# Side-chain preferences at an antibody interface with a HigB toxin

A surface that mixes hydrophobic side chains with amides and charges poses a double problem: a binder must cover the nonpolar groups closely while replacing the hydrogen bonds that polar groups lose on leaving water. Here such a surface belongs to a HigB family toxin of a type II toxin-antitoxin system from Bacteroidota, and the binder is an antibody Fv.

Target sequence: MVVISKTILNHFGLSHSDAADALNEWYEAVKSADWNNLAEIKQTFNSVDYVKNNRYVFNIKGNRYRLVALIFFNVRTVYIKWIGTHAEYDKIENIATIDLKKL

Starting antibody: VH: EVQLVQSGAEVKKPGESLKISCKGSGYLFEYSLTGWVRQMPGKGLEWMGVILLVISFIRYSPSFQGQVTISADKSISTAYLQWSSLKASDTAMYYCAREVDENDEEDDDYQRSVWGKGTTVTVSS VL: QSVLTQPPSASGTPGQRVTISCSGSSSYFRRNNIYWYQQLPGTAPKLFIYRANKRASGVPDRFSGSKSGTSASLAISGLRSEDEADYYCAALDVFIPLTVFGTGTKVTVL

Backbone model:
Amino acid sequence: MVVISKTILNHFGLSHSDAADALNEWYEAVKSADWNNLAEIKQTFNSVDYVKNNRYVFNIKGNRYRLVALIFFNVRTVYIKWIGTHAEYDKIENIATIDLKKL
Amino acid sequence: EVQLVQSGAEVKKPGESLKISCKGSGYLFEYSLTGWVRQMPGKGLEWMGVILLVISFIRYSPSFQGQVTISADKSISTAYLQWSSLKASDTAMYYCAREVDENDEEDDDYQRSVWGKGTTVTVSS
Amino acid sequence: QSVLTQPPSASGTPGQRVTISCSGSSSYFRRNNIYWYQQLPGTAPKLFIYRANKRASGVPDRFSGSKSGTSASLAISGLRSEDEADYYCAALDVFIPLTVFGTGTKVTVL
């Protein structure tokens, strides 16, 4: 998959050093993947959730961090929109429909 | 109610420019693939290209690369198809369509594919 | 260039079964990336079959789709006069993210 972009992961890893290796592993796995649907994502990351409107939620370093991405299989692109702690994720109101620019 | 509303019919002369529009409503326009399709009189459907605004993605069929420009205005949920210099061979019906997305896990999505009613373009002297 | 090939026409009498083939490069038949559209005269195409074999909302169950190897098929069982239309297969190539239409098939009800 094409991943847009590693910059958000690098910035998060600087402020959360215990996430840095897990995020890099996630990034490399996604970059190497060729997914066509959710079932294939689950073969790579079995805990991934589809929410709605192309929005996928990944667990990073067990259940400590959440990563929200848009995935477009038709153009083989993963667009990272947000990353934070589990507690910060729980505060996001209506992740299925919220304007992701506000995250 | 997902809808695509296309601009009205156009009668033009060879060498003139043209920009036709397709306004989407009832869905996240910038997060959906919008495609353009040509149908010449009495002929089949021809895919021209697609746009996905959220990642600034535009792709053209090889037959249309350099022949047309696909663009959009996110603020009014509108895609455009544009010619700098029309030819008589551009006489056709032009459809816009919301493309079916393979990553949709909801099998009962009531409007997986939505087409505009088309814009007739006639190019003659 | 790459083409999904369909027979130019098919016909049947009311109540018969009509089958339309769609063939091309294997890249078009990966997974369930096959769609079928009905186009009535003077109207925009309407999605009938998606993911090779799933009916779109409001499509009668006498329409069915299947996929095998480098081909797909649309079947119309119990043919009716309102089924007289042009039918197009379409595919998305997941390695080359292009939508491709088939050559089209005119179905005539005799």
């Amino acid at each position: 998959m094409v991943v847009i972009s590693k910059t958000i992961l690098n910035h998060f890893g600087l402020s959360h050093s215990d996430a840095a290796d897990a995020l890099n592993e996630w990034y490399e796995a996604v970059k190497s993947a060729d997914w066509n649907n959710l079932a294939e994502i689950k073969q790579t990351f079995n805990s991934v959730d589809y929410v709605k409107n192309n929005r996928y939620v990944f667990n990073i370093k067990g259940n400590r961090y959440r990563l929200v991405a848009l995935i477009f299989f038709n153009v083989r692109t993963v667009y990272i929109k947000w990353i934070g702690t589990h507690a910060e994720y729980d505060k996001i109101e209506n992740i299925a429909t919220i304007d992701l620019k506000k995250l | 109610e997902v809808q695509l509303v296309q601009s009205g019919a156009e009668v033009k002369k060879p060498g003139e420019s043209l920009k036709i529009s397709c306004k989407g409503s009832g869905y996240l326009f910038e997060y959906s693939l919008t495609g353009w399709v040509r149908q010449m009189p009495g002929k089949g459907l021809e895919w021209m290209g697609v746009i996905l605004l959220v990642i600034s993605f535009i792709r053209y069929s090889p037959s249309f690369q350099g022949q047309v420009t696909i663009s959009a205005d996110k603020s009014i949920s509108t895609a455009y198809l544009q010619w700098s210099s029309l030819k008589a061979s551009d006489t056709a019906m032009y459809y816009c369509a919301r493309e079916v997305d393979e990553n949709d896990e909801e099998d009962d999505d009531y409007q997986r594919s939505v087409w505009g009613k088309g814009t007739t373009v006639t190019v003659s002297s | 260039q790459s083409v999904l090939t369909q027979p130019p026409s098919a016909s049947g009498t009311p109540g018969q079964r009509v089958t339309i083939s769609c063939s091309g490069s294997s890249s078009y038949f990966r997974r369930n990336n096959i769609y079928w559209y009905q186009q009535l005269p003077g109207t925009a195409p309407k999605l009938f079959i998606y993911r090779a074999n799933k009916r779109a909302s409001g499509v009668p169950d006498r329409f069915s789709g299947s996929k095998s190897g480098t081909s797909a098929s649309l079947a119309i069982s119990g043919l009716r006069s309102e089924d007289e239309a042009d039918y197009y297969c379409a595919a998305l190539d997941v390695f080359i993210p292009l939508t491709v239409f088939g050559t089209g098939t005119k179905v005539t009800v005799l």

All structures and outcomes are computed predictions, which real binding may not follow. Numbering is sequential along each chain rather than by an antibody scheme. Each design is compared with the parent, the best design up to that point.

## CDR-H1 and its neighbouring loops

With heavy-chain Tyr31Glu + light-chain Pro97Arg, predicted binding is improved, and both changes pass into the parent. Like the tyrosine, the CDR-H1 glutamate lies against target Leu70, but it adds a salt bridge to target Arg55. In CDR-L3, the proline's contact with target Val75 gives way to an arginine that only grazes target Asn74. The charge pair is a plausible source of the gain, although the changes are not separated.

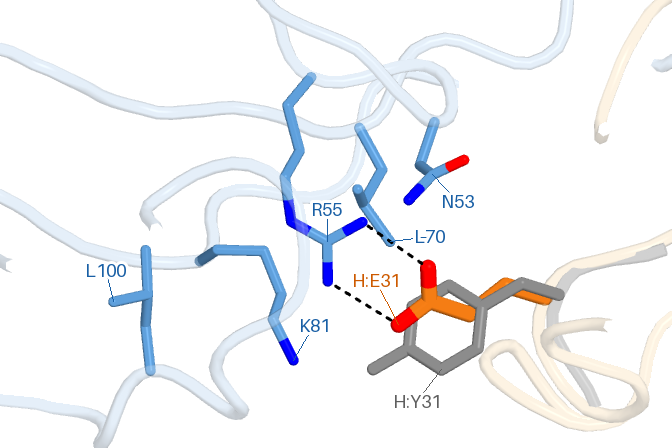
Heavy-chain Tyr31Glu near target Arg55 and Leu70, with the old side chain in gray, the new one in orange and target residues in blue. The close-ups each come from a single predicted structure, whose polar contacts are dashed; the description keeps to bonds found in a majority of the models.

Heavy-chain Glu31Ala + Glu99Ser is inferior by the score. Alanine cannot pair with target Arg55 and offers less surface to target Leu70, while heavy-chain Glu99 has no consistent target contact in the parent. The variant cannot be placed reliably, so its contacts are unknown.

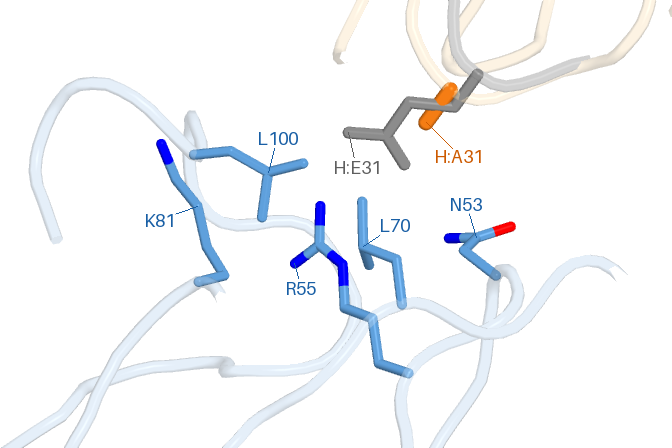
Heavy-chain Glu31Ala beside target Asn53, Arg55 and Leu70.

## Around target Val75, Asp34 and Arg55

Heavy-chain Leu33Ile + Phe57Tyr + light-chain Arg31His gives reduced predicted binding. The CDR-L1 histidine keeps the arginine's hydrogen bond to target Asn36 but loses its salt bridge to target Asp34. The CDR-H2 tyrosine still covers target Val75, and the CDR-H1 isoleucine makes only glancing contact. Because the binding orientation also shifts, the lost charge pair is just one candidate cause.

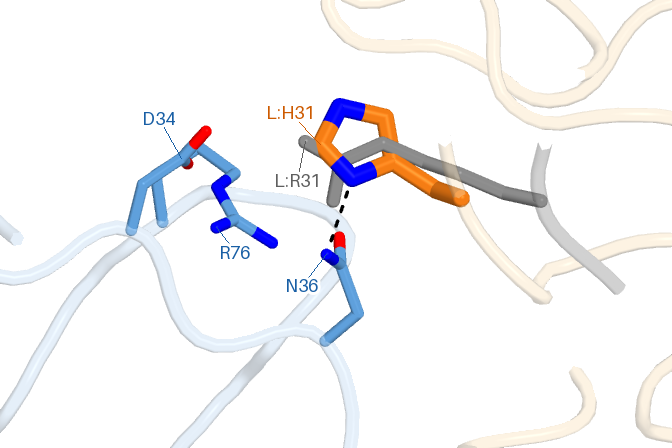
Light-chain Arg31His with target Asp34, Asn36 and Arg76.

For heavy-chain Phe57Val + Asp101Leu, predicted binding is reduced. Valine scarcely reaches target Val75, on which the phenyl ring rests. In CDR-H3, leucine still meets target Asn54 but cannot form the aspartate's hydrogen bond. Either loss could matter.

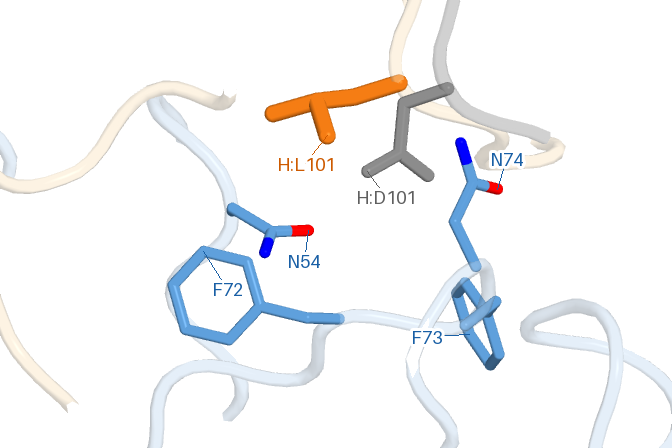
Heavy-chain Asp101Leu among target Asn54, Phe72, Phe73 and Asn74.

The single change heavy-chain Glu31Asp is far inferior by the score, and no dependable complex emerges. Aspartate retains the charge but is one methylene shorter, so it may fall short of target Arg55 while bringing a carboxylate nearer the hydrophobic target Leu70. Negative charge alone evidently does not satisfy this position.

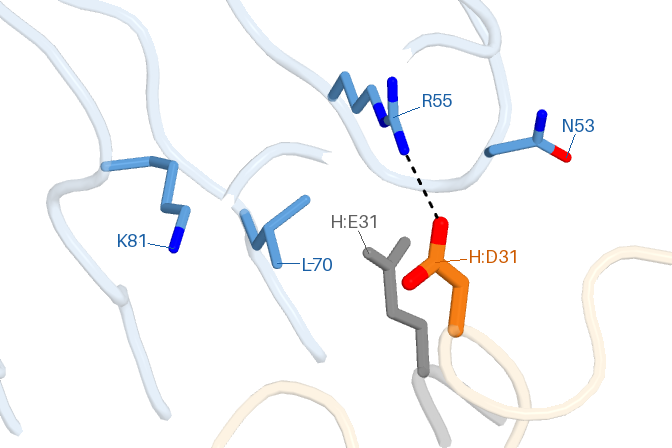
Heavy-chain Glu31Asp near target Arg55, Leu70 and Lys81.

## The flanks of the site

Heavy-chain Leu28Phe + Glu105Asp + light-chain Arg97Leu leaves predicted binding essentially unchanged, and the parent is retained. The CDR-H1 phenylalanine exchanges contact with target Asn53 for target Arg55, Thr97, Ile98 and Asp99. The light-chain leucine settles against target Val75 and Arg76, while the shorter CDR-H3 acid keeps target Tyr50 but leaves target Leu38. Gains and losses may cancel.

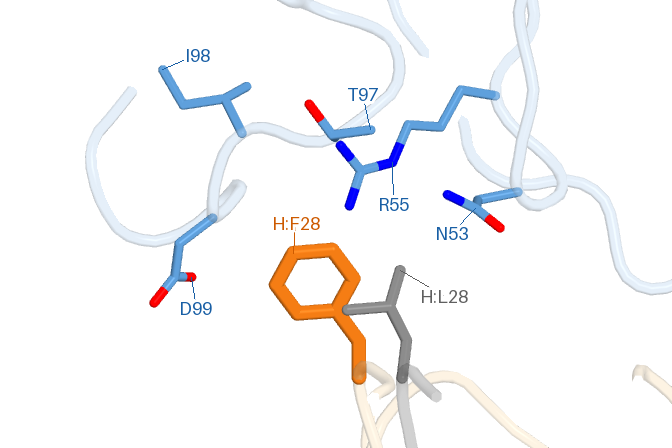
Heavy-chain Leu28Phe with target Asn53, Arg55, Thr97, Ile98 and Asp99.

The design with heavy-chain Glu105Met + Asp107Tyr + light-chain Arg31Met is inferior by the score. The light-chain methionine touches target Asn36 but supplies neither the hydrogen bond to it nor the salt bridge to target Asp34. In CDR-H3, methionine loses target Leu38 and tyrosine finds no stable partner, so the added nonpolar surface seems to offer little compensation.

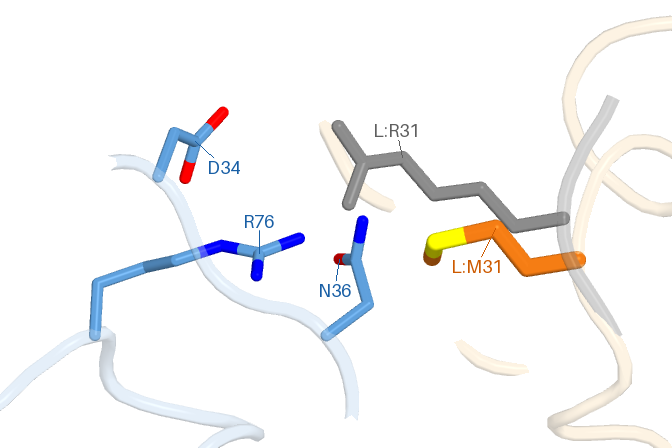
Light-chain Arg31Met beside target Asp34, Asn36 and Arg76.

With heavy-chain Phe57Val + Asp109Lys + light-chain Arg31Leu, predicted binding is greatly reduced. The modelled arrangement is uncertain, leaving the parent as the only guide. The changes remove the ring on target Val75, reverse a CDR-H3 charge near target Asn53 and take away the partner of target Asp34, with unknown individual costs.

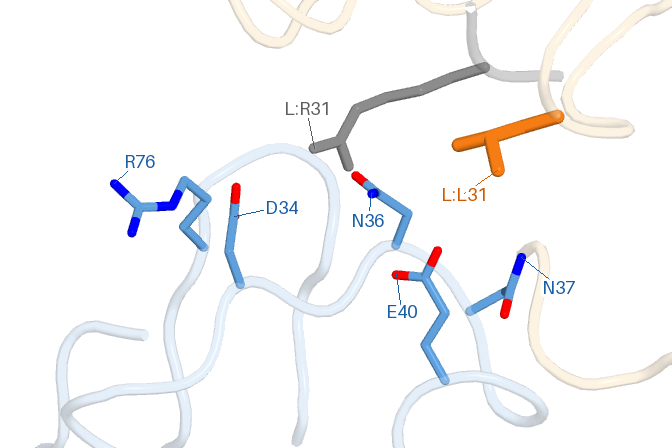
Light-chain Arg31Leu near target Asp34, Asn36 and Glu40.

## Target Leu70 to Val75

Heavy-chain Leu33Tyr on its own is far inferior by the score. The parent's leucine has no persistent target contact and the variant has no trustworthy placement, so contacts do not explain the result. The large ring or its hydroxyl may be difficult to accommodate here.

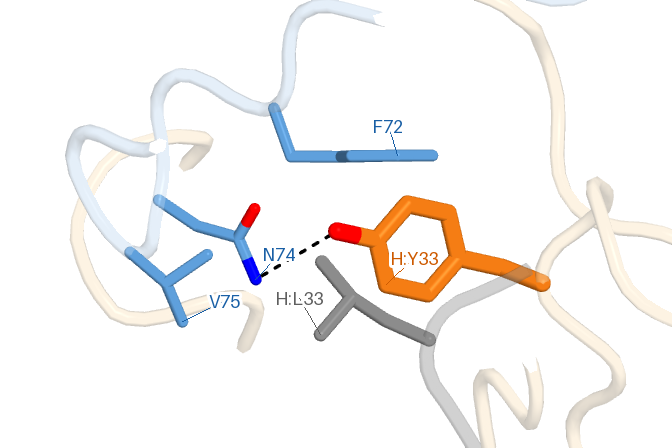
Heavy-chain Leu33Tyr with target Phe72, Asn74 and Val75.

Heavy-chain Phe57Gly + light-chain Leu92Tyr gives sharply reduced predicted binding. Glycine removes the side chain covering target Val75 and may loosen CDR-H2, while tyrosine adds bulk where the CDR-L3 leucine just brushes target Asn74. Without a well-defined complex, both explanations remain conjecture.

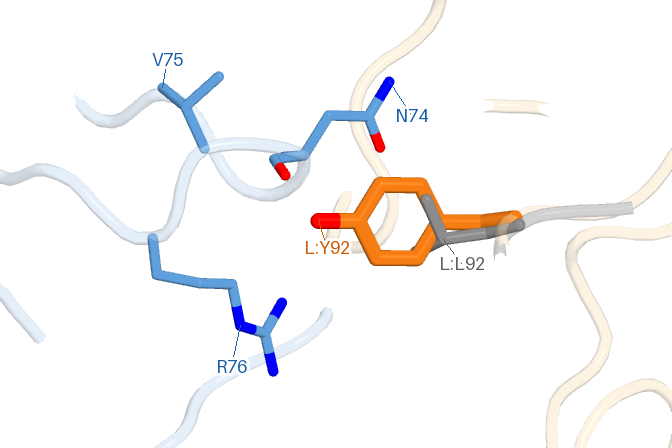
Light-chain Leu92Tyr, superimposed on the parent's pose, near target Asn74, Val75 and Arg76.

Heavy-chain Glu31Val is superior by the score and becomes the parent. Valine gives up the salt bridge to target Arg55 and the contact with target Leu70, resting instead on target Phe72. Elsewhere, light-chain Val94 and Phe95 gain contact with target Arg76. The salt bridge is thus dispensable, apparently because a compact hydrophobic side chain has another way to fit.

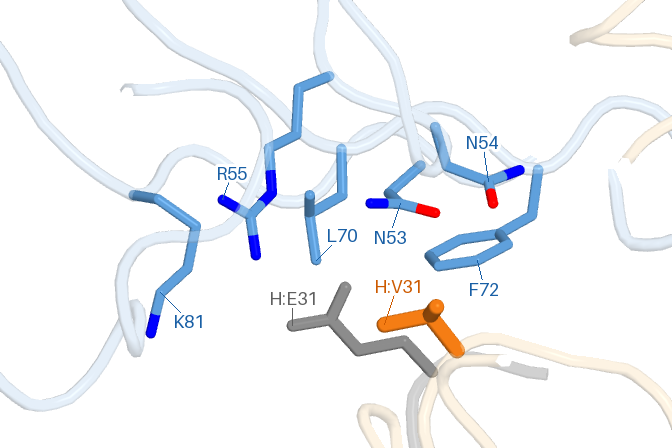
Heavy-chain Glu31Val among target Arg55, Leu70 and Phe72.

For heavy-chain Leu52Asn + light-chain Arg97Gly, predicted binding is greatly reduced, with no reliable docking geometry. A polar amide replaces the CDR-H2 leucine lying on target Phe72. Glycine removes an arginine that, in this parent, touches target Val75 and hydrogen-bonds to the backbone of target Asn74. Both changes plausibly weaken the hold on this segment.

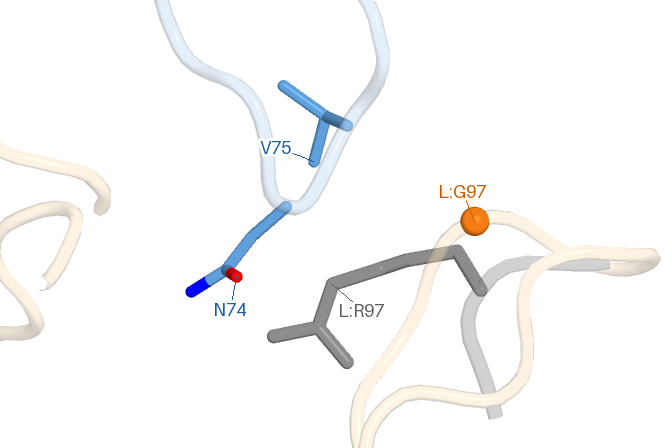
Light-chain Arg97Gly beside target Asn74 and Val75.

Heavy-chain Leu52Val + Tyr110Gly is far inferior by the score. Valine still reaches target Phe72, but glycine loses the CDR-H3 tyrosine's contact with target Lys52. Other contacts rearrange: heavy-chain Val31 leaves target Phe72, and light-chain Arg31 switches from target Asp34 to Glu40. Trimming these side chains seems to disturb the fit well beyond their own positions.

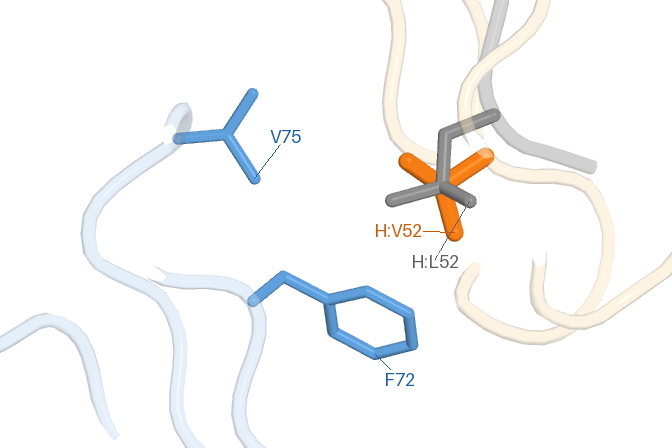
Heavy-chain Leu52Val with target Phe72 and Val75.

With heavy-chain Leu33Phe + Glu102Thr + Tyr110His, predicted binding is improved, and all three changes are carried forward. Where leucine only skims the surface, phenylalanine lies against target Phe72, Asn74 and Val75. Histidine trades contact with target Lys52 for a hydrogen bond to target Tyr50, and threonine remains marginal. Heavy-chain Asp101 also moves its hydrogen bond from target Asn54 to the backbone of target Phe73. Credit cannot be divided, but the accommodated ring suggests that the hydroxyl is the difficulty in heavy-chain Leu33Tyr.

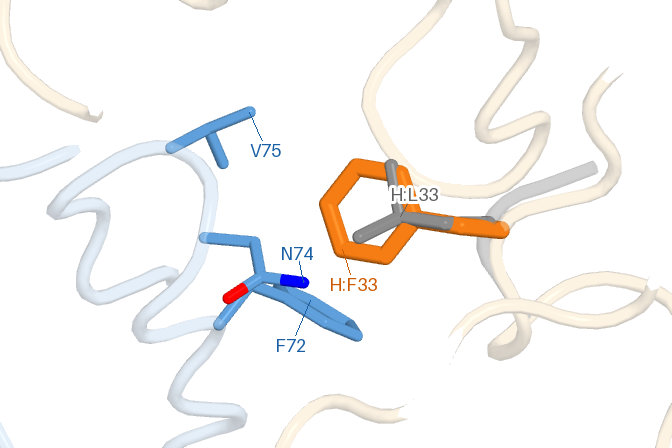
Heavy-chain Leu33Phe near target Phe72, Asn74 and Val75.

## The light-chain edge

Heavy-chain Phe57Arg + light-chain Arg31Asn + Arg97Phe gives greatly reduced predicted binding and no securely placed complex. Judged from the parent, the design sets a charge against hydrophobic target Val75, abolishes the salt bridge to target Asp34 and removes a hydrogen-bond donor near the backbone of target Asn74. Any of these could contribute.

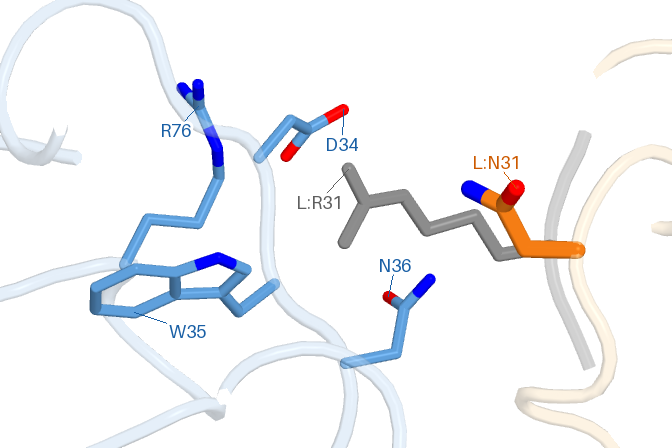
Light-chain Arg31Asn, overlaid on the parent's pose, with target Asp34, Asn36 and Arg76.

Heavy-chain Leu28Ala + light-chain Val94Gln is inferior by the score. Glutamine keeps the valine's contacts with target Asn74 and Arg76 and adds hydrogen bonds to target Asn36 and the backbone of target Phe73. However, light-chain Arg31 loses its own bond to that Asn36, and alanine no longer reaches target Asn53. The new bonds may not repay these losses and the cost of desolvating an amide.

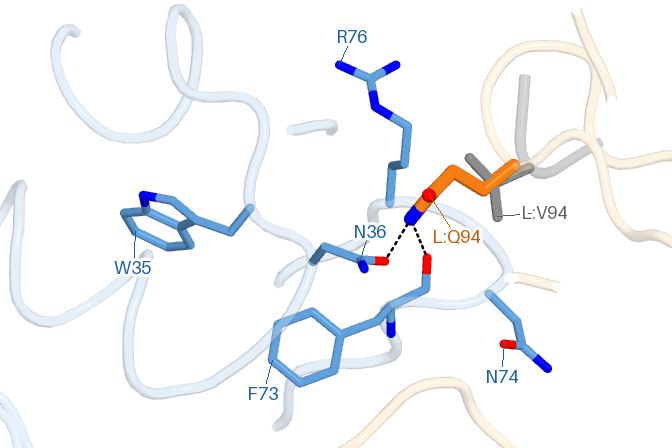
Light-chain Val94Gln among target Asn36, Phe73, Asn74 and Arg76.

## The heavy-chain loops at target Phe72

When heavy-chain Phe33Ile is made alone, predicted binding is greatly reduced. Isoleucine retains target Val75 but loses target Phe72 and Asn74, and heavy-chain Val31 and Asp101 also part from target Phe72. This comparison isolates the phenylalanine's value in this parent, suggesting that its flat ring spans a surface that a branched aliphatic group cannot.

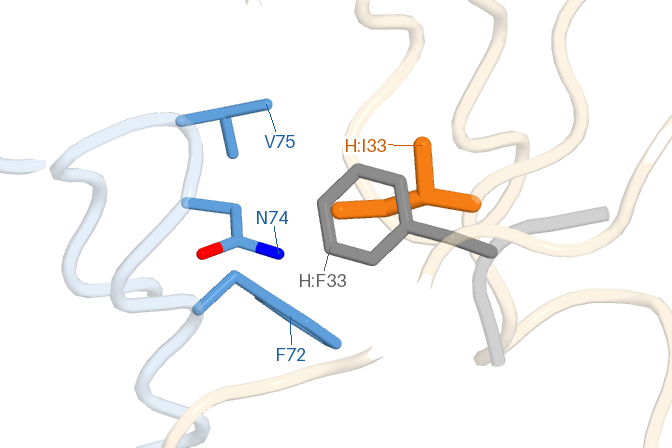
Heavy-chain Phe33Ile beside target Phe72, Asn74 and Val75.

Heavy-chain Val31Glu + Val54Ile is superior by the score, and both changes are kept. Glutamate leaves target Phe72 and recovers the salt bridge to target Arg55 and the contact with target Leu70. The CDR-H2 isoleucine relinquishes that Leu70 while staying on target Phe72 and Tyr79. Heavy-chain Glu30 also gains a salt bridge to target Lys101, and heavy-chain Glu99 a hydrogen bond to target Asn74. Since valine outperforms glutamate in an earlier parent, either the preference depends on its neighbours or the isoleucine supplies the gain.

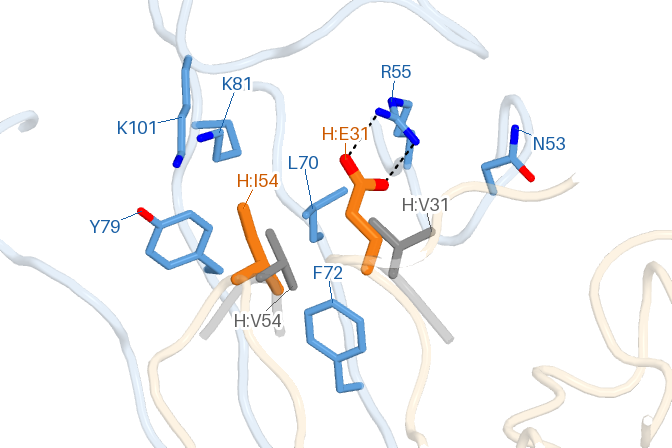
Heavy-chain Val31Glu + Val54Ile with target Arg55, Leu70, Phe72, Tyr79 and Lys101.

## The interface as a whole

This last design is the best overall, far superior to the start by the score and with a confidently predicted interface. It carries heavy-chain Tyr31Glu + Leu33Phe + Val54Ile + Glu102Thr + Tyr110His and light-chain Pro97Arg.

Final antibody: VH: EVQLVQSGAEVKKPGESLKISCKGSGYLFEESFTGWVRQMPGKGLEWMGVILLIISFIRYSPSFQGQVTISADKSISTAYLQWSSLKASDTAMYYCAREVDTNDEEDDDHQRSVWGKGTTVTVSS VL: QSVLTQPPSASGTPGQRVTISCSGSSSYFRRNNIYWYQQLPGTAPKLFIYRANKRASGVPDRFSGSKSGTSASLAISGLRSEDEADYYCAALDVFIRLTVFGTGTKVTVL

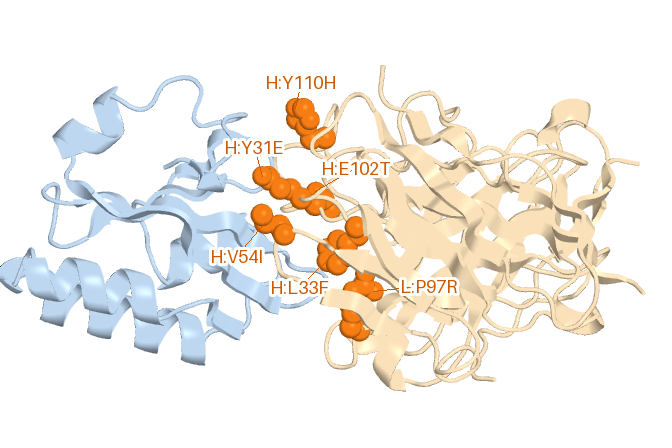
The whole final complex, with the target in pale blue, the binder in pale orange and side chains that differ from the start as orange spheres.

The predictions favor a hydrophobic centre over target Phe72, Val75 and Tyr79. The clearest preference is for phenylalanine at heavy-chain position 33. Heavy-chain Leu52, Ile54 and Phe57 extend the patch, although their support comes only from combined changes. Heavy-chain position 31 accepts either a glutamate that reaches target Arg55 or a valine that meets target Phe72.

Around this centre, the favored designs keep matched polar groups: light-chain Arg31 for target Asp34 and Asn36, and heavy-chain Asp101 and light-chain Arg97 for the target backbone around Asn74.

The predictions argue most directly against aspartate at heavy-chain position 31 and tyrosine or isoleucine at heavy-chain position 33. Designs that replace heavy-chain Leu52, heavy-chain Phe57 or light-chain Arg31 also consistently fare worse. Even chemically conservative changes deserve caution, since the modelled site appears to select for side-chain length and shape as well as charge.